Refining a nanobody against a response regulator receiver domain

The starting design is a nanobody of 123 residues that lays its CDR3 loop along an exposed strand of its target, a response regulator receiver domain-containing protein from Faunimonas pinastri. All structures and binding outcomes here are computed, and none has been checked by experiment.

Target sequence: MMAAVDMVEDMGYRVLEAPNAGKALSHLSDGQTIDILLTDVNLPDLRGPELAARAREMHPGLPVVFATGYPMSVPPELADAPTAVVNKPYWEEDLRKALETVSAR

Starting nanobody: QVQLQESGGGLVQAGSSLRLACAATGSTSTIEYMGWYRQAPGKQRGMVAIIDSGGRTNYADSVKGRFTISRDNAKNTVYLQMNSLKPEDTATYYCHAAKLIPEPNIQILLTYWGQGTQVTVSS

A model of the two together, with the target as the first chain:
């Protein structure tokens, strides 16, 4: 199975990688245009939902896609913008559909 | 597609009450959350109250005890009863809906907003 970065690049996205929430937040604060946050739920330094909430403080309305190995509901704190949950293991088309649907106007 | 239409805003004196209503039309069968957000000039839009399909509510601290959200699932309508209004409650109030789209192996939550209704509370 292809790594997530490779899948997303093959779909035509420009990817900024982050190994943890701290690096992801650094990218979000750099003034770069960020269109979608794709995150695991379990990160070394922060939970994915907490990262998403912080990201939306900086970028209101930012679409978020969670990749998770366990069942997850979108918490009410994250219901203010498009959000998707993709269950692991997933195929490229699962991830593509999530990304395309949350970023559609 | 979901369309949201707010009603019930207006100008009132401090201490008064208002009731906002918002009707959802279109593809409404999987709306999981409905709620109200507000935005005052120069501020970001913030959550006021949210209610899920099972009736569980969440309120901003600034409105707890004064505002009550309720939902009529048969009519796809959400209401906000606003009591003991303060000048600080002055804002454009936006109806919000979040629709859950179940797919094999993914869950997608899409969000929809109304056009907004003005609430002005004079001292």
């Amino acid at each position: 199975m292809m790594a997530a970065v490779d899948m997303v690049e093959d779909m035509g996205y420009r990817v900024l990688e982050a190994p943890n929430a701290g690096k992801a937040l650094s990218h979000l604060s750099d003034g770069q245009t960020i269109d979608i946050l794709l995150t695991d739920v379990n990160l070394p330094d922060l939970r994915g939902p907490e990262l998403a909430a912080r990201a939306r403080e900086m970028h209101p309305g930012l679409p978020v896609v969670f990749a998770t190995g366990y069942p997850m509901s979108v918490p009410p704190e994250l219901a203010d913008a498009p959000t998707a949950v993709v269950n692991k293991p997933y195929w490229e088309e699962d991830l593509r559909k999530a990304l395309e649907t949350v970023s559609a106007r | 597609q979901v369309q949201l239409q707010e009603s019930g805003g207006g100008l009132v004196q401090a201490g008064s009450s208002l009731r906002l209503a918002c009707a959802a039309t279109g593809s409404t069968s999987t709306i999981e959350y409905m709620g109200w957000y507000r935005q005052a000039p120069g501020k970001q839009r913030g959550m006021v109250a949210i209610i899920d399909s099972g009736g569980r509510t969440n309120y901003a601290d600034s409105v707890k005890g004064r505002f009550t959200i309720s939902r009529d699932n048969a009519k796809n309508t959400v209401y906000l009863q606003m009591n003991s209004l303060k000048p600080e409650d002055t804002a454009t109030y936006y109806c919000h809906a979040a629709k859950l789209i179940p797919e094999p192996n993914i869950q997608i939550l899409l969000t929809y907003w109304g056009q907004g209704t003005q609430v002005t509370v004079s001292s």

Residues are numbered sequentially along each chain, without an antibody numbering scheme. The nanobody's Asn105, Gln107 and Leu109 form backbone hydrogen bonds with the target's Asn87, Val85 and Thr83, respectively. Its Ile106, Ile108 and Leu110 lean on a neighboring target helix, where Glu103 also forms a salt bridge with the target's Lys97. On the other side, the nanobody's Tyr33, Tyr37, His96, Thr111 and Trp113 meet the target loop running from Val74 to Ala81.

Each variant changes one nanobody residue and is compared with the template, meaning the best design so far.

The first variant, L109Q, changes a CDR3 leucine that rests against the target's Val74, Ala79 and Thr83. The change is predicted to diminish binding. No reliable bound structure emerges, but a polar amide is probably a poor substitute for leucine in this largely nonpolar spot.

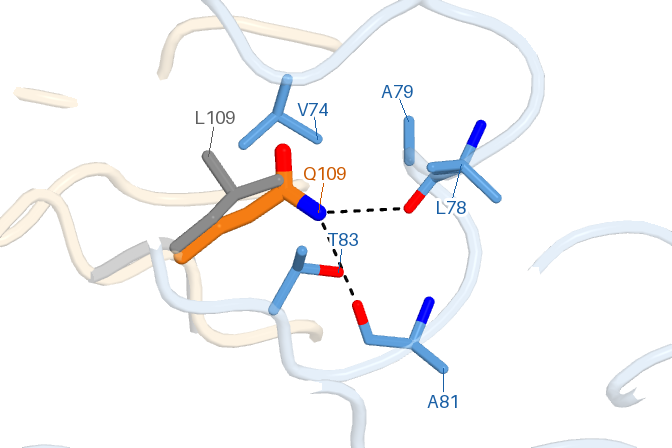
L109Q near the target's Val74, Ala79 and Thr83, with the old side chain in gray, the new one in orange and target residues in blue. These views use one predicted model apiece and draw its polar contacts as dashes; some don't hold up in repeat predictions, and the text doesn't count them.

Next door, L110F replaces a leucine that touches Thr101 on the target helix. Predicted affinity is lower. The complex cannot be modelled with confidence, so it is only a guess that the rigid ring fits less well than leucine.

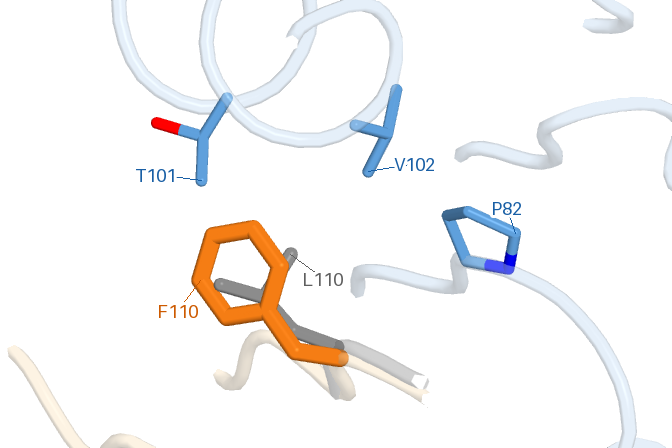
L110F beside the target's Pro82, Thr101 and Val102.

N105H alters a CDR3 asparagine that hydrogen bonds to the target's Asp94 and to the backbone of Asn87. Predicted binding is about the same, and the template is kept. This variant's placement on the target is uncertain, leaving open whether histidine makes similar bonds.

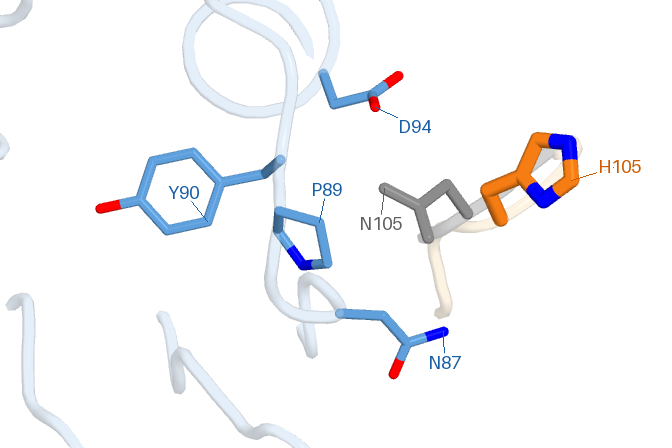
N105H with the target's Asn87, Tyr90 and Asp94.

L109F puts phenylalanine in place of the leucine lying on the target's Val74, Ala79 and Thr83. The result is a predicted loss, with no trustworthy pose to inspect. Since phenylalanine is nonpolar and glutamine is polar, the two results suggest that leucine's shape matters along with its hydrophobicity.

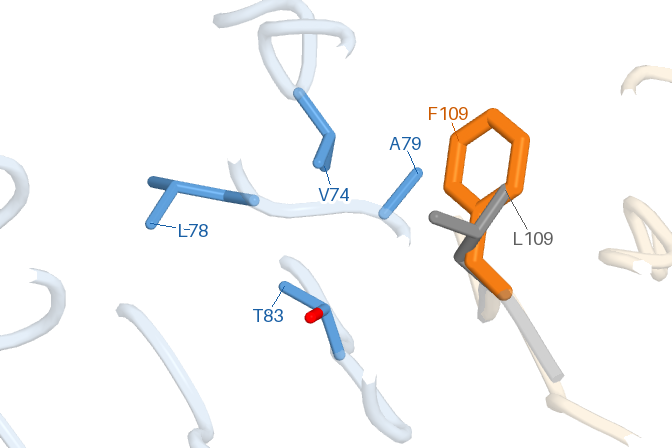
L109F among the target's Val74, Ala79 and Thr83.

L110G removes the side chain that contacts the target's Thr101. This is expected to hurt, and the binding geometry is unresolved. Glycine offers little to pack with and loosens the backbone, so leucine may be a useful middle size between it and phenylalanine.

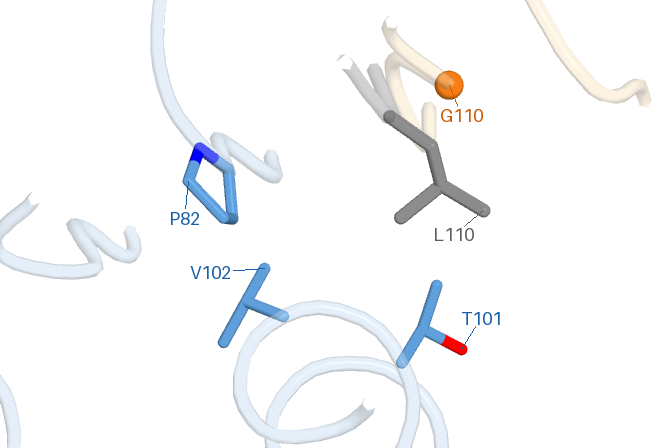
L110G near the target's Pro82, Thr101 and Val102.

In T111M, the CDR3 threonine that sits against the target's Asp80 and Ala81 becomes methionine. Predicted affinity falls. There is no dependable model of the contacts, though a long, flexible side chain may be hard to accommodate so close to the target loop.

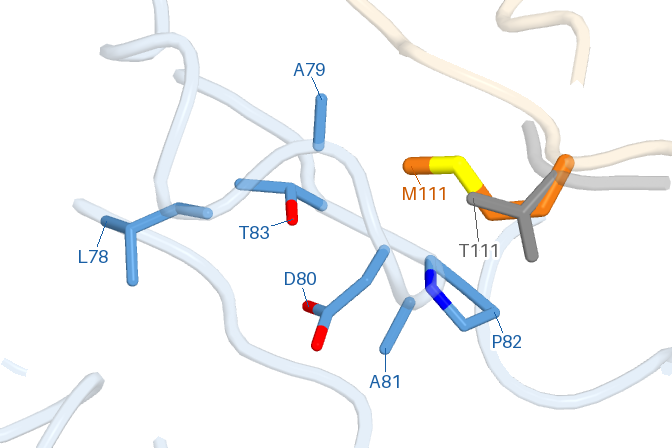
T111M alongside the target's Asp80, Ala81 and Pro82.

S29G changes a CDR1 serine that has no lasting contact with the target. It is predicted to boost binding, and the variant becomes the template. Gly29 makes no steady contact either, and the nanobody's Leu109 stops packing against the target's Thr83 while keeping their backbone bond. The contacts do not explain the gain; glycine might let CDR1 adopt a more comfortable conformation.

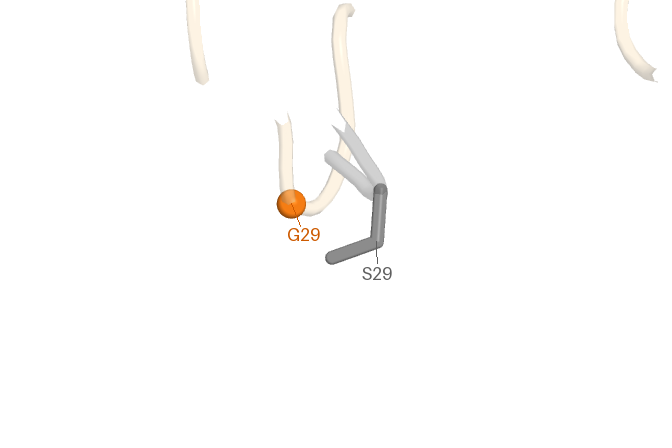
S29G, with no target residue near enough to be drawn.

Also in CDR1, Y33W replaces a tyrosine that hydrogen bonds to the backbone of the target's Val74 and lies against Pro75, Pro76 and Ala79. A loss of binding is predicted, and no convincing complex is obtained. Tryptophan is bulkier and lacks the hydroxyl, so it probably cannot reproduce both the fit and the bond.

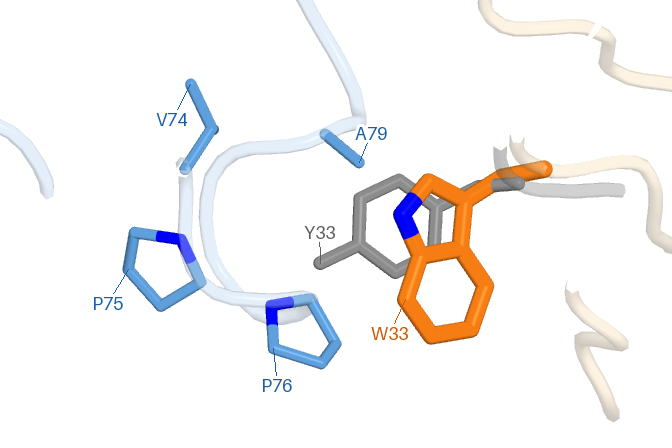
Y33W facing the target's Val74, Pro75, Pro76 and Ala79.

I108Y changes a CDR3 isoleucine whose packing partner is the target's Thr101. Predicted affinity is higher, and Tyr108 is carried forward. The ring touches the target's Ala84 and Ala98 as well as Thr101, bridging strand and helix. The small alanines seem to leave room that tyrosine fills better. That apparently outweighs losses elsewhere in the nanobody: Glu103 no longer packs on the target's Lys97, and Gln107 gives up hydrogen bonds to the backbone of Met72 and Val74.

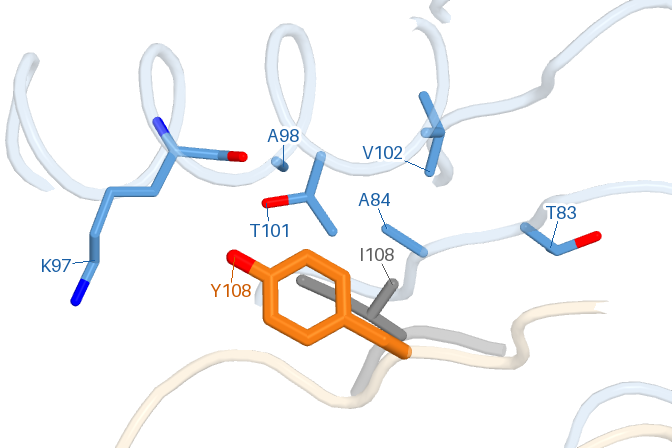
I108Y with the target's Ala84, Ala98 and Thr101.

Y108H swaps that tyrosine, with its contacts to the target's Ala84, Ala98 and Thr101, for histidine. The predicted loss is large, and the nanobody can no longer be placed reliably. A smaller, more polar ring is likely a poor cover for the alanines, so aromatic character alone does not appear to be enough.

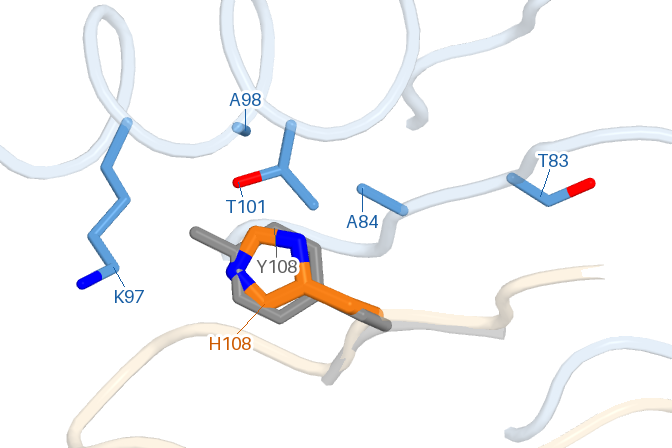
Y108H near the target's Ala84, Ala98 and Thr101.

L109F now appears on the template carrying Gly29 and Tyr108, where the leucine packs against the target's Val74 and Ala79 and pairs with the backbone of Thr83. The change is predicted to diminish binding sharply. Again the bound arrangement is uncertain, but the same direction in both backgrounds supports the idea of a site too tight for a ring.

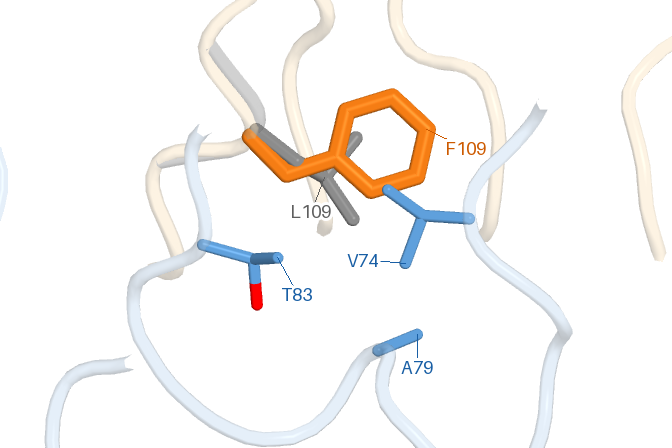
L109F on the updated template, beside the target's Val74, Ala79 and Thr83.

In CDR2, N58Y replaces an asparagine that only grazes the target's Pro76. This is expected to help, and the variant takes over as the template. Tyr58 packs on Pro76, while the nanobody's Asn105 loses its packing against the target's Asn87. Aromatic rings often sit well against proline, and this added contact is the likely source of the gain.

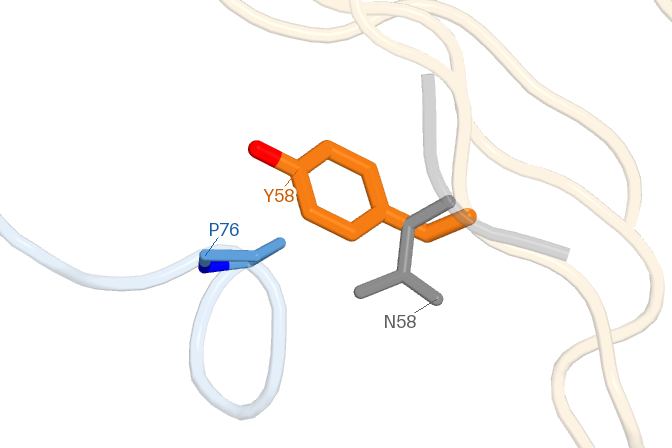
N58Y next to the target's Pro76.

N105G strips away the side chain of the asparagine bonded to the target's Asn87 and Asp94. Predicted affinity is essentially unchanged, so the template stays. Gly105 keeps the backbone pairing with Asn87, but the side-chain hydrogen bonds disappear, as does packing between the nanobody's Ile106 and the target's Lys97. Together with the histidine result, this suggests that the side chain adds little, perhaps because water can satisfy the same polar groups.

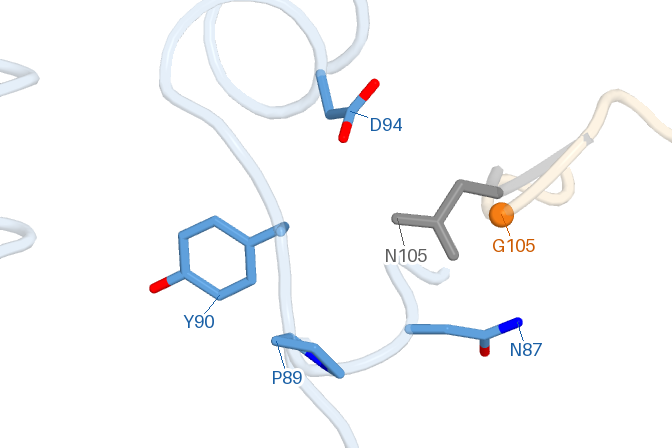
N105G by the target's Asn87, Tyr90 and Asp94.

T111Y introduces tyrosine where threonine touches the target's Asp80 and Ala81. Predicted affinity drops steeply, and no credible pose is found. As with methionine, the likely problem is too much side chain for the space beside the loop.

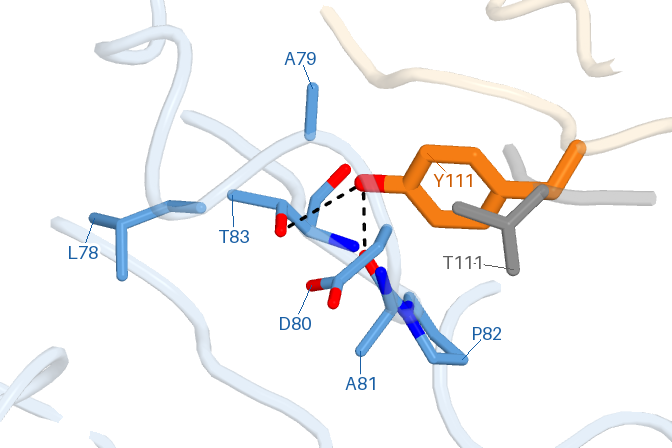
T111Y alongside the target's Asp80, Ala81 and Pro82.

Y58S exchanges the CDR2 tyrosine resting on the target's Pro76 for serine. The change is expected to hurt. Ser58 has no consistent contact with the target, and although the nanobody's Asn105 regains its packing on the target's Asn87, that does not appear to compensate. Serine and asparagine both trail tyrosine, pointing to the value of a side chain that can cover the proline.

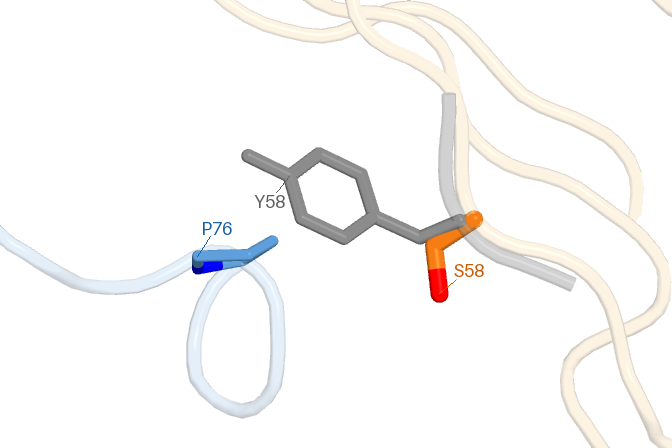
Y58S next to the target's Pro76.

T111P turns the threonine against the target's Asp80 and Ala81 into proline. The predicted gain is large, and this becomes the template. Pro111 keeps both contacts and adds the target's Pro82. Its neighbors adjust too: the nanobody's Leu110 shifts from Thr101 to Pro82, Tyr108 gains a hydrogen bond to Thr101, and Asn105 packs on Asn87 again. Proline is compact, unlike methionine and tyrosine, and it restricts the backbone, so it may hold CDR3 in a shape that suits the target.

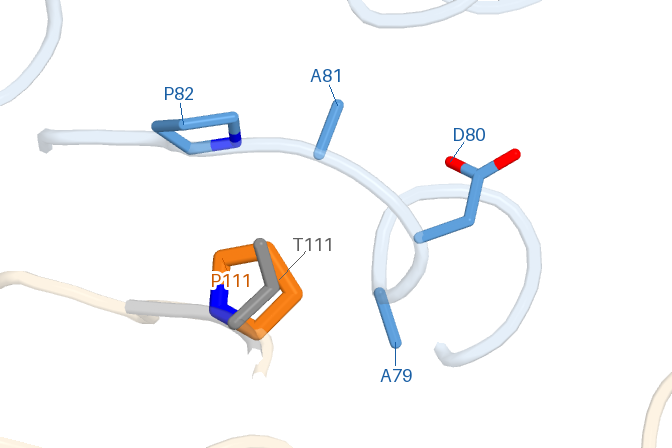
T111P with the target's Asp80, Ala81 and Pro82.

Y108L replaces the tyrosine that now both packs on the target's Ala84, Ala98 and Thr101 and hydrogen bonds to Thr101. Predicted binding weakens. Leu108 retains Ala84 and Thr101 but misses Ala98 and cannot form the hydrogen bond, and the nanobody's Ile106 loses contact with the target's Val86. Tyrosine's combination of reach, broad surface and hydroxyl probably explains its lead over isoleucine, histidine and leucine.

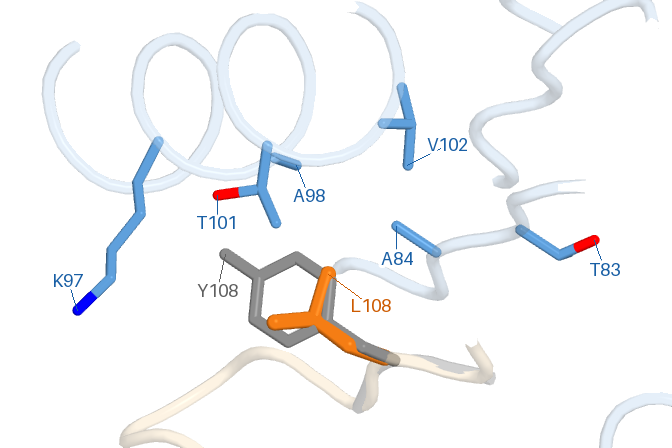
Y108L among the target's Ala84, Ala98 and Thr101.

G29S restores the original serine in place of a glycine that makes no persistent target contact. The reversal brings a predicted loss, so Gly29 is retained. Serine also stays clear of the target. The preference for glycine thus holds in two backgrounds, although the contacts still give no reason for it.

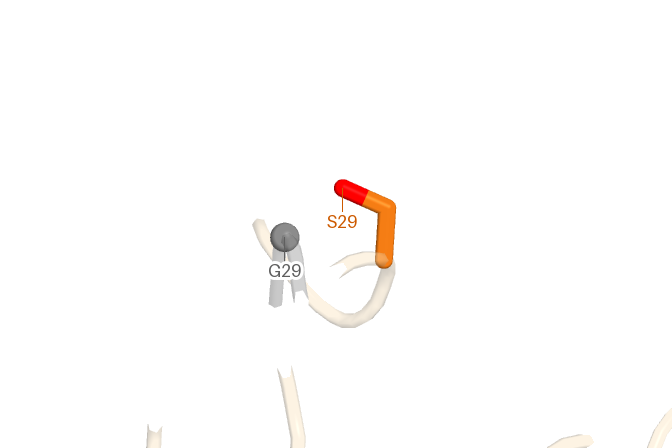
G29S, with no target residue close enough to appear.

The best design overall combines S29G, N58Y, I108Y and T111P. Its interface is modelled with confidence, and its predicted affinity is much higher than that of the starting design.

Final nanobody: QVQLQESGGGLVQAGSSLRLACAATGSTGTIEYMGWYRQAPGKQRGMVAIIDSGGRTYYADSVKGRFTISRDNAKNTVYLQMNSLKPEDTATYYCHAAKLIPEPNIQYLLPYWGQGTQVTVSS

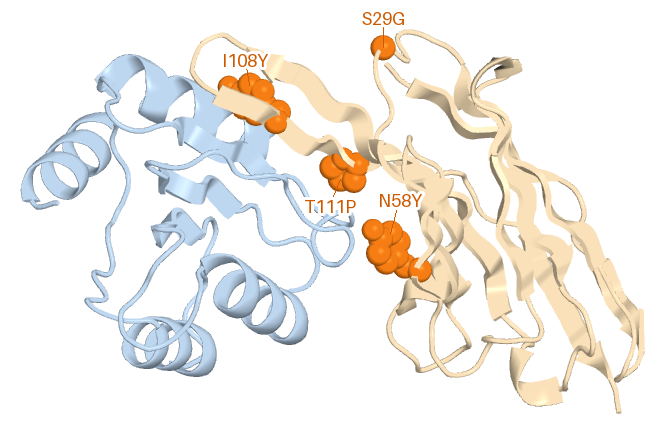
The whole final complex, with the target in pale blue, the nanobody in pale orange and the side chains that differ from the start as orange spheres.

For this target, the predictions favor a CDR3 that pairs its backbone with the target's Thr83, Val85 and Asn87 and fits side chains closely on either side. Toward the helix, they favor tyrosine at nanobody position 108, spanning the target's Ala84, Ala98 and Thr101, and leucine at 110. Toward the loop, they favor leucine at 109 against the target's Val74 and Ala79, and a compact, rigid proline at 111 against Asp80, Ala81 and Pro82. Tyrosines at nanobody positions 33 and 58 suit the target's Pro76 region, and glycine at 29 seems to help indirectly. The nanobody's Tyr37, His96, Glu103, Ile106 and Trp113 also make contacts but were never varied, while position 105 appears tolerant.

The predictions argue against histidine or an aliphatic residue at nanobody position 108, glutamine or phenylalanine at 109, glycine or phenylalanine at 110, long or bulky side chains at 111, tryptophan at 33 and small polar residues at 58.